The target is 8-oxo-dGTP diphosphatase from the Parcubacteria group.

Target sequence: MENQNINSTRPQFPAGINVFVIRDGKLLLGKRKSSYHDSEWGLPGGHLEHGEMMMEAATRELKEETNLDAGSMTFVIAENDPRDDGNHYVHFGFRAEDVKGEVVNTEPDKCYSWEWFTLDALPEPLFIGHKKLIEGFVQGKLFHE

Starting minibinder sequence: MFDLSLFDEMETDPVPQEVKNIMYVLLQSFYEMEEKGYSDDDLQFFVEFMKGLYELLKKQFGQ

In silico complex, binder last:
């Protein structure tokens, strides 16, 4: 029996993966349903999990949350998000390419809705954990400090 | 002992400074994980993650 996924106290990796889906010039965002920053708009994604390659994780998270299938993923931005304890957490943004299917809200207990927004009219508020990542993406940055 | 030689190689690789900055933040994260007592298995995975990411970034942004 391997150590993975059987230890409820396993520390979280300090990295997250988020996905930018652009269709017809619009960005896909989800309205969070959560005790933590409820009703803020965020990207599909999740934390890095042991044993999973980054693009594999991006594809899995996108499918699990939105039912969309990406043909490939392109790295677009990373963001350094220091935590309250001063330790580093890095968000990695990937653009989904050759996306097929229509959005389905697959986890309605975690998300009110998925909606499409033009980049010049993004909704407010953006989820604070993704705000710099999203803004950096719009600005064409590769890395947001 | 963990193989962090990618960081020595990166110093002379023809990649944008932003790529190097991303990798250095991850190196700092690695040492923070070590200080917090992450298992050797978790730390080894994170080393492999950093290596895979750097290869991707070199391919995508390298000169």
């Amino acid at each position: 029996m391997e150590n993975q996924n059987i230890n409820s106290t396993r520390p979280q990796f300090p990295a997250g993966i988020n996905v930018f889906v652009i269709r017809d010039g619009k960005l896909l965002l989800g309205k969070r349903k959560s005790s933590y920053h409820d009703s803020e708009w965020g990207l599909p994604g999740g934390h890095l999990e042991h044993g999973e390659m980054m693009m594999e994780a991006a594809t899995r998270e996108l499918k699990e949350e939105t039912n969309l299938d990406a043909g490939s993923m392109t790295f677009v931005i990373a963001e350094n998000d220091p935590r309250d304890d001063g330790n580093h957490y890095v968000h990695f943004g990937f653009r989904a390419e050759d996306v097929k299917g229509e959005v389905v809200n697959t986890e309605p207990d975690k998300c009110y809705s998925w909606e499409w927004f033009t980049l010049d009219a993004l909704p407010e508020p953006l989820f604070i954990g993704h705000k710099k990542l999203i803004e950096g993406f719009v600005q064409g940055k590769l890395f947001h400090e | 002992m963990f193989d962090l030689s990618l960081f020595d190689e990166m110093e002379t690789d023809p990649v944008p400074q932003e790529v190097k900055n991303i990798m250095y933040v991850l190196l700092q994260s690695f040492y923070e994980m070590e200080e917090k007592g992450y298992s050797d298995d978790d730390l080894q995975f994170f080393v492999e993650f950093m290596k895979g990411l750097y290869e991707l970034l070199k391919k995508q942004f390298g000169q």

All structures here are computer models, and all effects on binding are predicted from them, not measured.

## Variant 1

How does Glu18Ser/Lys36Arg/Tyr38Met affect the starting binder's affinity?

Result: Predicted affinity falls sharply. Originally, the binder's Glu18 touches target Leu142, Lys36 forms a salt bridge with target Asp85, and loop residue Tyr38 rests on target Pro11 and Gln12. The variant cannot be placed reliably, so its contacts are unknown. The starting design remains the running best.

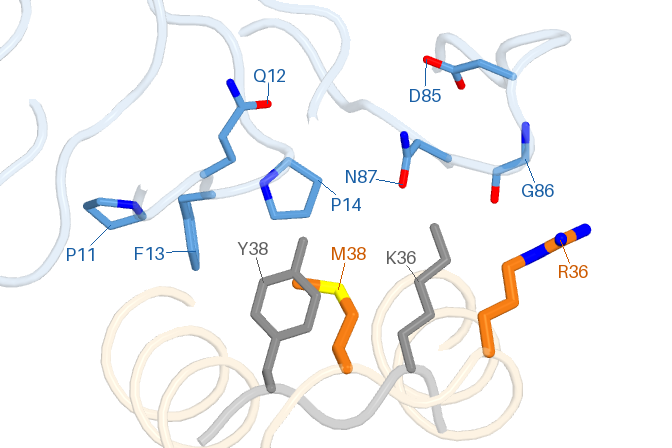
Tyr38Met and Lys36Arg near target Pro11, Gln12 and Asp85, with old side chains gray, new ones orange and target residues blue. These views use one predicted model apiece and draw its polar contacts as dashes; the text goes by what most predictions agree on, which may be fewer bonds.

## Variant 2

In which direction does Ser29Met/Lys36Gln/Leu57Ile push binding?

Result: Steeply downward, by prediction. Met29, in the binder's second helix, gains packing against target Pro14, His88, Tyr89 and Val90. Gln36 gives up the salt bridge to target Asp85, while Ile57 still meets target Phe75. Binder Val25 and Gln28 lose target His88, suggesting that the helix sits differently, but no single mutation can be blamed.

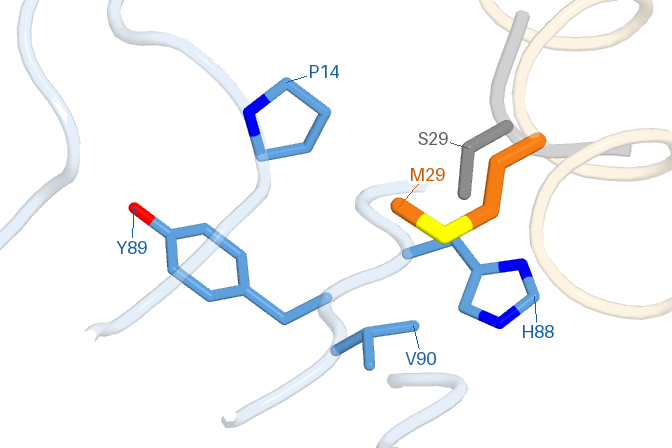
Ser29Met beside target Pro14, His88, Tyr89 and Val90.

## Variant 3

Will Val25Met/Phe45Ala let the binder engage the target more strongly?

Result: No, much less strongly in the model. Phe45, in the binder's third helix, spans target Phe13 and the loop from Leu48 to Glu52, where alanine reaches only His50. Met25 trades target His88 for Val90 and Phe143. Losing the ring's broad coverage with nothing in its place is a plausible cost.

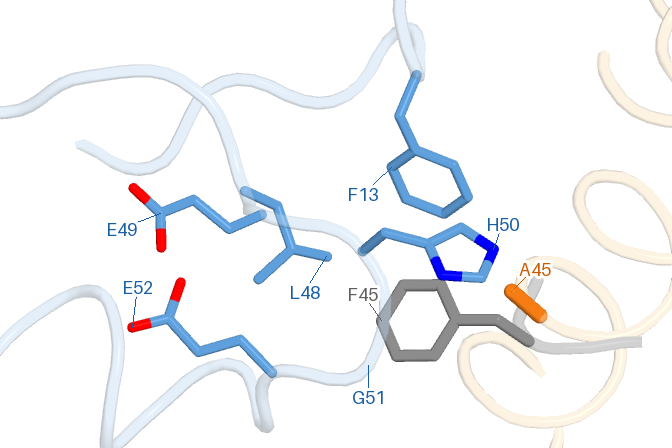
Phe45Ala with target Phe13 and Leu48 through Glu52.

## Variant 4

Does Ser29Pro/Phe45Trp/Leu56Gln leave binding unchanged?

Result: No, predicted binding drops a long way. No dependable model of the complex emerges, so explanations are tentative. Proline may disrupt the second helix, tryptophan may crowd the target loop around His50, and glutamine puts a polar group where Leu56 lies against target Met55 and Phe75.

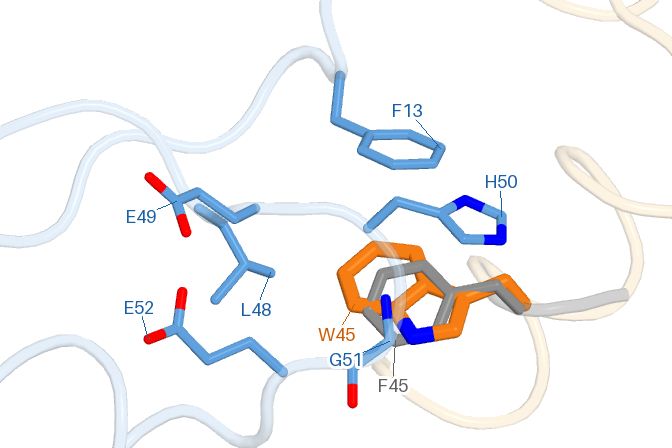
Phe45Trp near target Phe13, Leu48 and His50.

## Variant 5

Is Phe45Tyr/Leu56Ser beneficial, detrimental or neutral?

Result: Highly detrimental, according to the prediction. Both mutations add a hydroxyl to a nonpolar packing position, and serine is probably too short to cover target Met55 and Phe75 as leucine does. The variant's placement is too uncertain to confirm either effect.

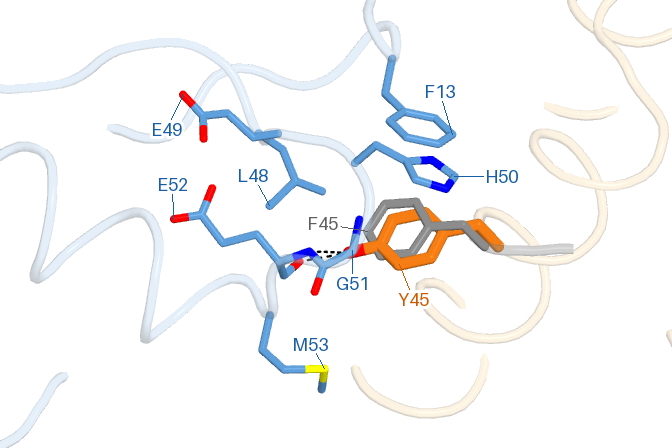
Phe45Tyr with target Phe13 and Leu48 through Met53.

## Variant 6

What does Gln28Ser/Phe45Trp/Phe61Asn do to affinity?

Result: Computed affinity decreases greatly. In the running best, Gln28 lies against target His88, and Phe61 against target Phe75 and Leu142. Smaller polar residues may forfeit that packing, and Trp45 may fit poorly, but there is no trustworthy bound structure to check.

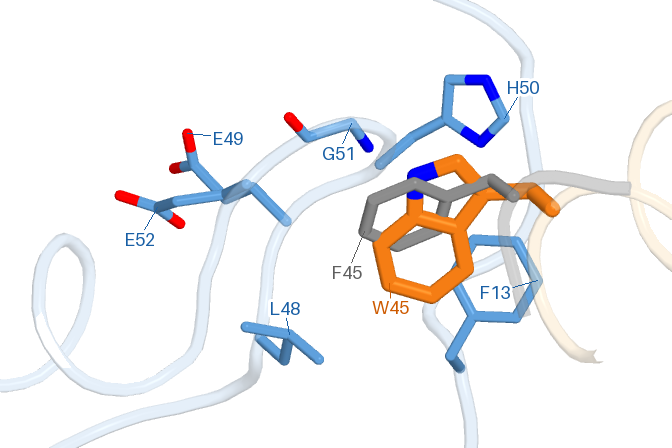
Phe45Trp alongside target Phe13, His50 and Gly51.

## Variant 7

Which way does Asp42Tyr/Phe45Val/Leu56Phe move binding?

Result: Far downward in the prediction. Tyr42 lacks the charge that pairs Asp42 with target Arg10, Val45 offers less surface than phenylalanine, and Phe56 puts a rigid ring where leucine meets target Met55. Any of these could matter, since the modelling leaves the new contacts unresolved.

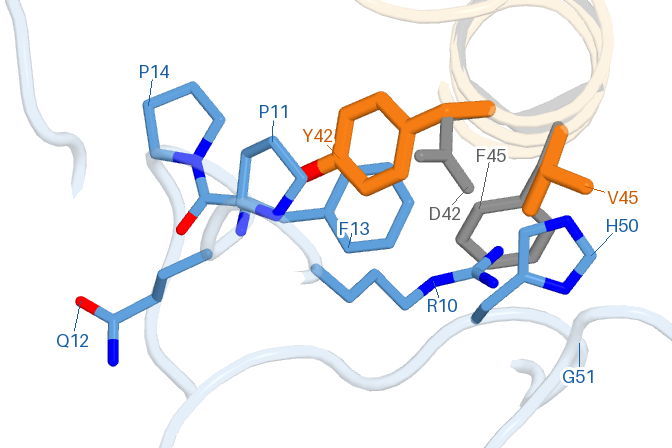
Phe45Val and Asp42Tyr, laid onto the earlier design's pose, near target Arg10, Phe13 and His50.

## Variant 8

Will Phe46Trp/Leu56Met make the binder hold the target more tightly?

Result: Yes, it is predicted to hold more tightly. Trp46 keeps target Phe13 and Pro14 and exchanges Leu48 for Ala15. Met56 keeps target Met55 and reaches Phe94 instead of Phe75. The larger ring and flexible chain may fit these nonpolar patches better, though their contributions cannot be separated. Both mutations enter the running best.

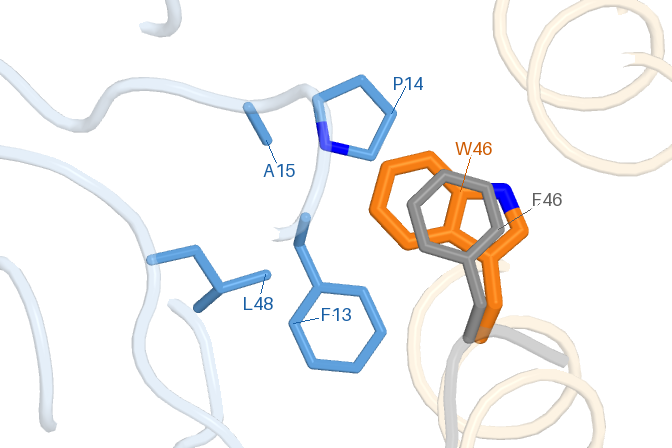
Phe46Trp among target Phe13, Pro14, Ala15 and Leu48.

## Variant 9

Does binding stay the same with Ile22Met/Gln28Asn/Phe45Tyr?

Result: No, modelled binding goes down. Met22 retains isoleucine's contacts with target Phe75, Ala78 and Phe143, but the shorter Asn28 only grazes target His88. Tyr45 hydrogen-bonds to the backbone of target Glu52 while losing packing on Glu52 and Met53. The new bond apparently fails to offset the thinner packing.

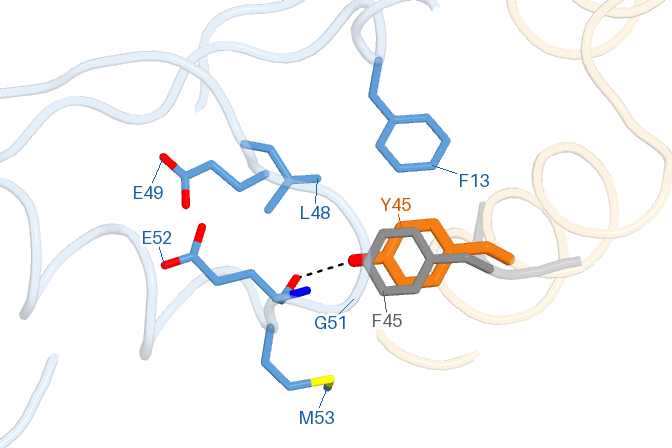
Phe45Tyr beside target Phe13, Gly51, Glu52 and Met53.

## Variant 10

Which label fits Glu32Phe/Phe61Asn: beneficial, detrimental or neutral?

Result: Strongly detrimental to predicted binding. Glu32 rests on target His88, whereas Phe32 merely brushes target Asn87. Asn61 loses target Phe75 and scarcely reaches Leu142. Both binder helices give up contacts, and either loss could explain the decline.

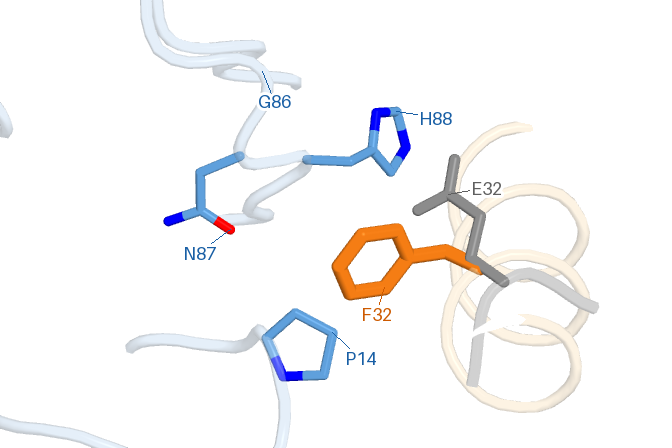
Glu32Phe near target Pro14, Gly86, Asn87 and His88.

## Variant 11

How does affinity respond to Tyr38Trp/Gln60Arg?

Result: There is no discernible effect on predicted affinity. Trp38 adds packing on target Phe13 but loses the hydrogen bond to the backbone of target Gln12. Arg60 keeps its bond to the target's Phe75 backbone but stops packing against Thr74 and Phe75. Gains and losses may cancel, and neither mutation is carried forward.

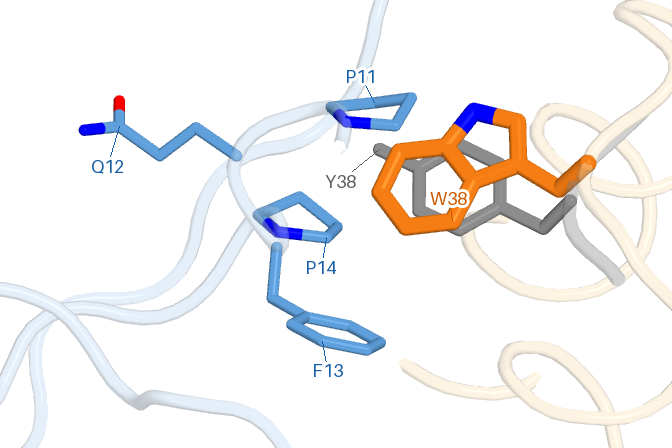
Tyr38Trp with target Pro11 through Pro14.

## Variant 12

In which direction does Val25Ile/Leu57Ala shift binding?

Result: Sharply downward, as computed. Ile25 touches the same target residues as valine: Asn80, His88 and Phe143. Ala57, however, no longer reaches target Phe75, and binder Ile22 loses that ring too. Poorer burial of the ring is a likely cause, although Leu57Ala is not tested alone.

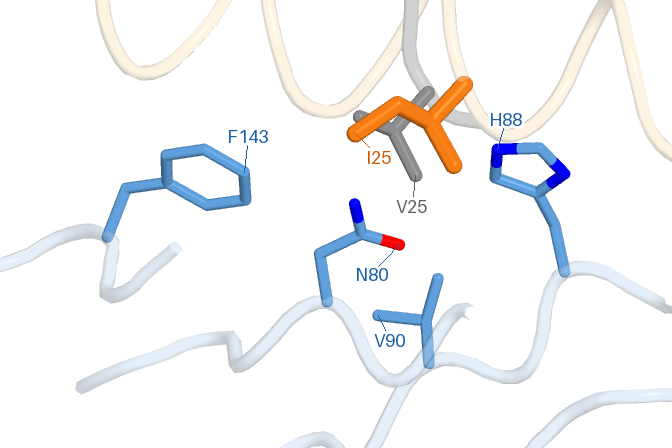
Val25Ile among target Asn80, His88, Val90 and Phe143.

## Variant 13

Will Phe49Met/Gln60Ser let the binder attach more strongly?

Result: No, about as strongly in the model. Phe49 covers target Leu48, Met54 and Phe92, while Met49 settles against target Met53 and Met54. Ser60 loses glutamine's packing and hydrogen bond. This suggests that position 49 accepts another hydrophobic residue and that Gln60 is dispensable. The running best is unchanged.

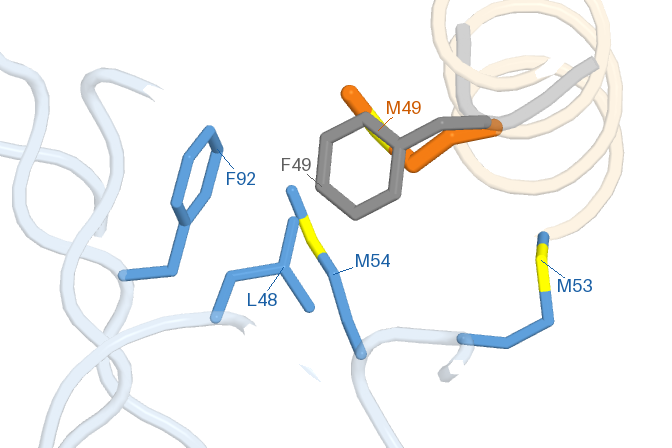
Phe49Met with target Leu48, Met53, Met54 and Phe92.

## Variant 14

Does Ser29Ile/Tyr38Trp leave binding where it is?

Result: No, predicted binding goes up. Ile29 replaces serine's hydrogen bond to target His88 with packing on target Pro14, His88 and Val90. Trp38 gives up tyrosine's backbone bond but extends along target Pro11 through Pro14. Since Trp38 makes little difference alongside Arg60, the gain may come from Ile29 or from the pairing. Both join the running best.

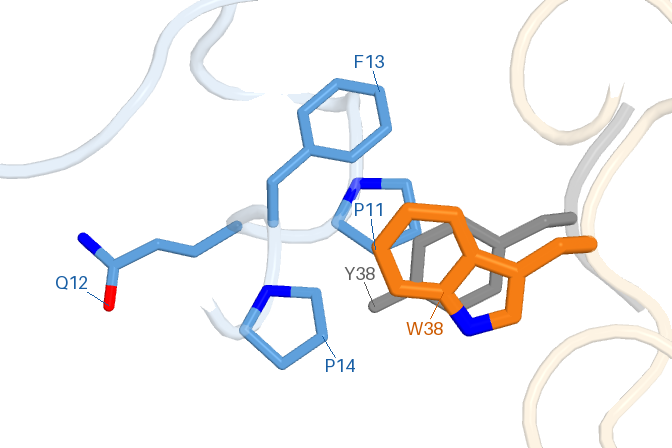
Tyr38Trp alongside target Pro11, Gln12, Phe13 and Pro14.

## Variant 15

Does Asp41Glu/Phe45Asp count as beneficial, detrimental or neutral?

Result: Neutral, by prediction. Asp45 abandons the ring's broad packing but forms a salt bridge with target Arg10 and a hydrogen bond to target His50. Glu41 switches from that histidine to a salt bridge with the same arginine. These polar contacts seem to compensate, but the mutations are not kept.

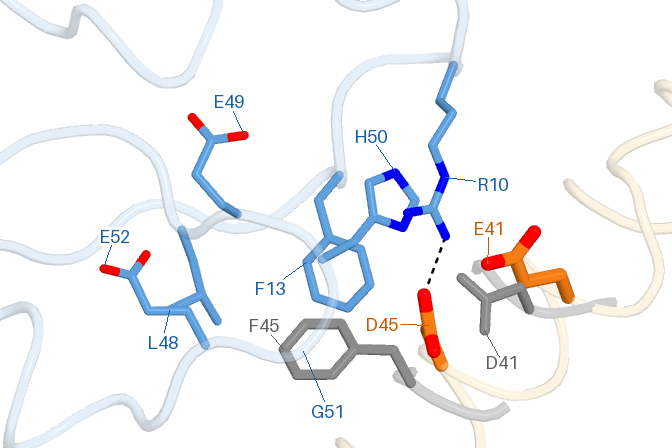
Phe45Asp and Asp41Glu near target Arg10, Phe13 and His50.

## Variant 16

What effect does Trp38Val/Phe45Ile/Trp46Val have on affinity?

Result: Expected affinity decreases steeply. Val38 hardly reaches target Pro11, Ile45 retains only target Phe13 and His50, and Val46 only target Phe13. All three remain hydrophobic, so the likely problem is that short, branched side chains cannot cover what the rings do.

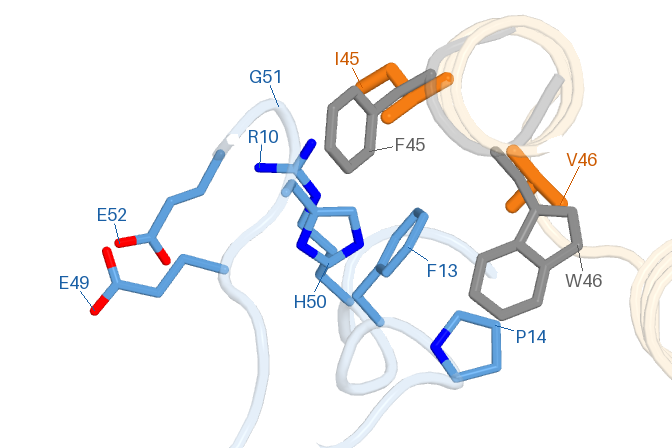
Phe45Ile and Trp46Val with target Phe13, Pro14 and His50.

## Variant 17

Which way does Asn21Asp/Lys36Leu/Leu53Ala push binding?

Result: Upward, in the prediction. Asp21 still touches target Phe143, Leu36 loses lysine's hydrogen bond to the backbone of target Gly86, and Ala53 largely withdraws from target Met54 and Phe92. Binder Ile22 gains target Phe92 and binder Val25 gains target Val90, hinting at repacking, but the contacts do not clearly explain the improvement. All three mutations pass into the running best.

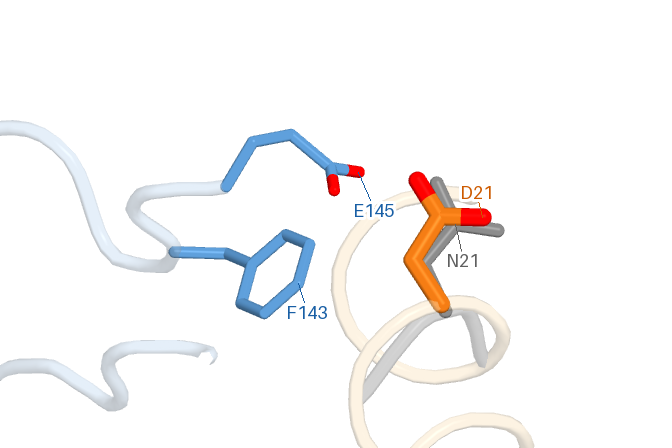
Asn21Asp beside target Phe143 and Glu145.

## Variant 18

Will Glu18Gln/Leu26Met/Phe45Met let the binder engage more strongly?

Result: No, it is predicted to engage less strongly. Gln18 loses target Phe143, Met26 loses target Val90, and Met45 keeps only target Phe13 and His50. Reduced packing at any of these sites could be responsible, and the mutations are dropped.

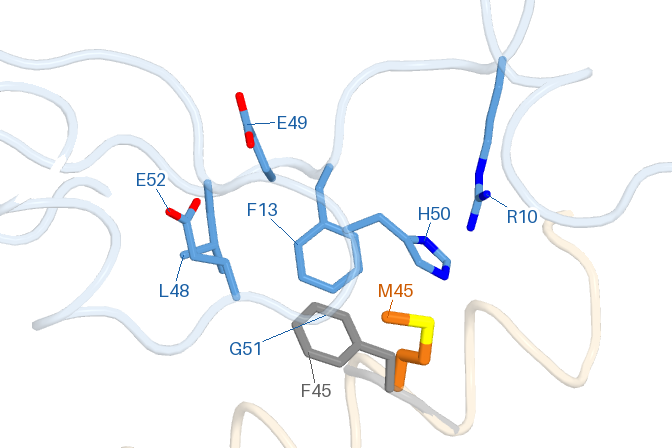
Phe45Met near target Phe13 and Leu48 through Glu52.

## The overall best design

Variant 17 is the overall best, with far better predicted binding than the start. It carries Asn21Asp/Ser29Ile/Lys36Leu/Tyr38Trp/Phe46Trp/Leu53Ala/Leu56Met.

Final sequence: MFDLSLFDEMETDPVPQEVKDIMYVLLQIFYEMEELGWSDDDLQFWVEFMKGAYEMLKKQFGQ

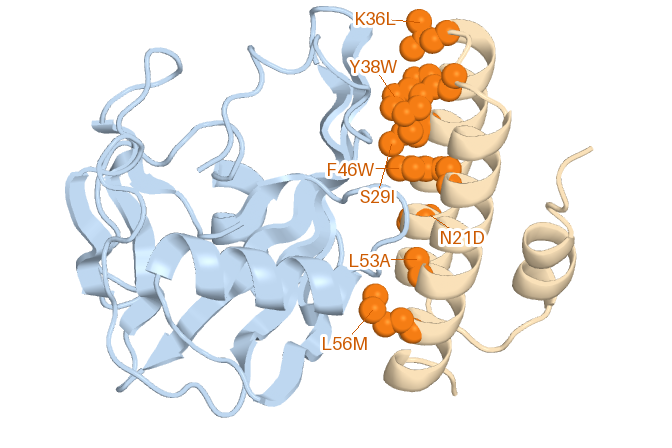
The final complex, with the target pale blue, the binder pale orange and side chains that differ from the start as orange spheres.

## What does this target want from a binder?

The predictions favor broad nonpolar coverage, though mutations always come in groups, so each preference is an inference. Large aromatics suit binder positions 38 and 46, around target Phe13 and Pro14. Phe45 suits the target's His50 loop, and only its replacement by aspartate, together with Glu41, maintains predicted binding.

On the binder's second helix, aliphatic residues at 22, 25, 26 and 29 cover target Val90, Phe92 and Phe143, while the long polar Gln28 and Glu32 meet target His88. On the third, hydrophobic Met56, Leu57 and Phe61 gather around target Phe75, and phenylalanine or methionine at 49 covers target Met54.

The binder's Lys36, Leu53 and Gln60 appear replaceable. The predictions disfavor combinations that shrink the aromatic anchors without compensating contacts, alter Leu57, make position 56 or 61 polar, or put proline into the second helix.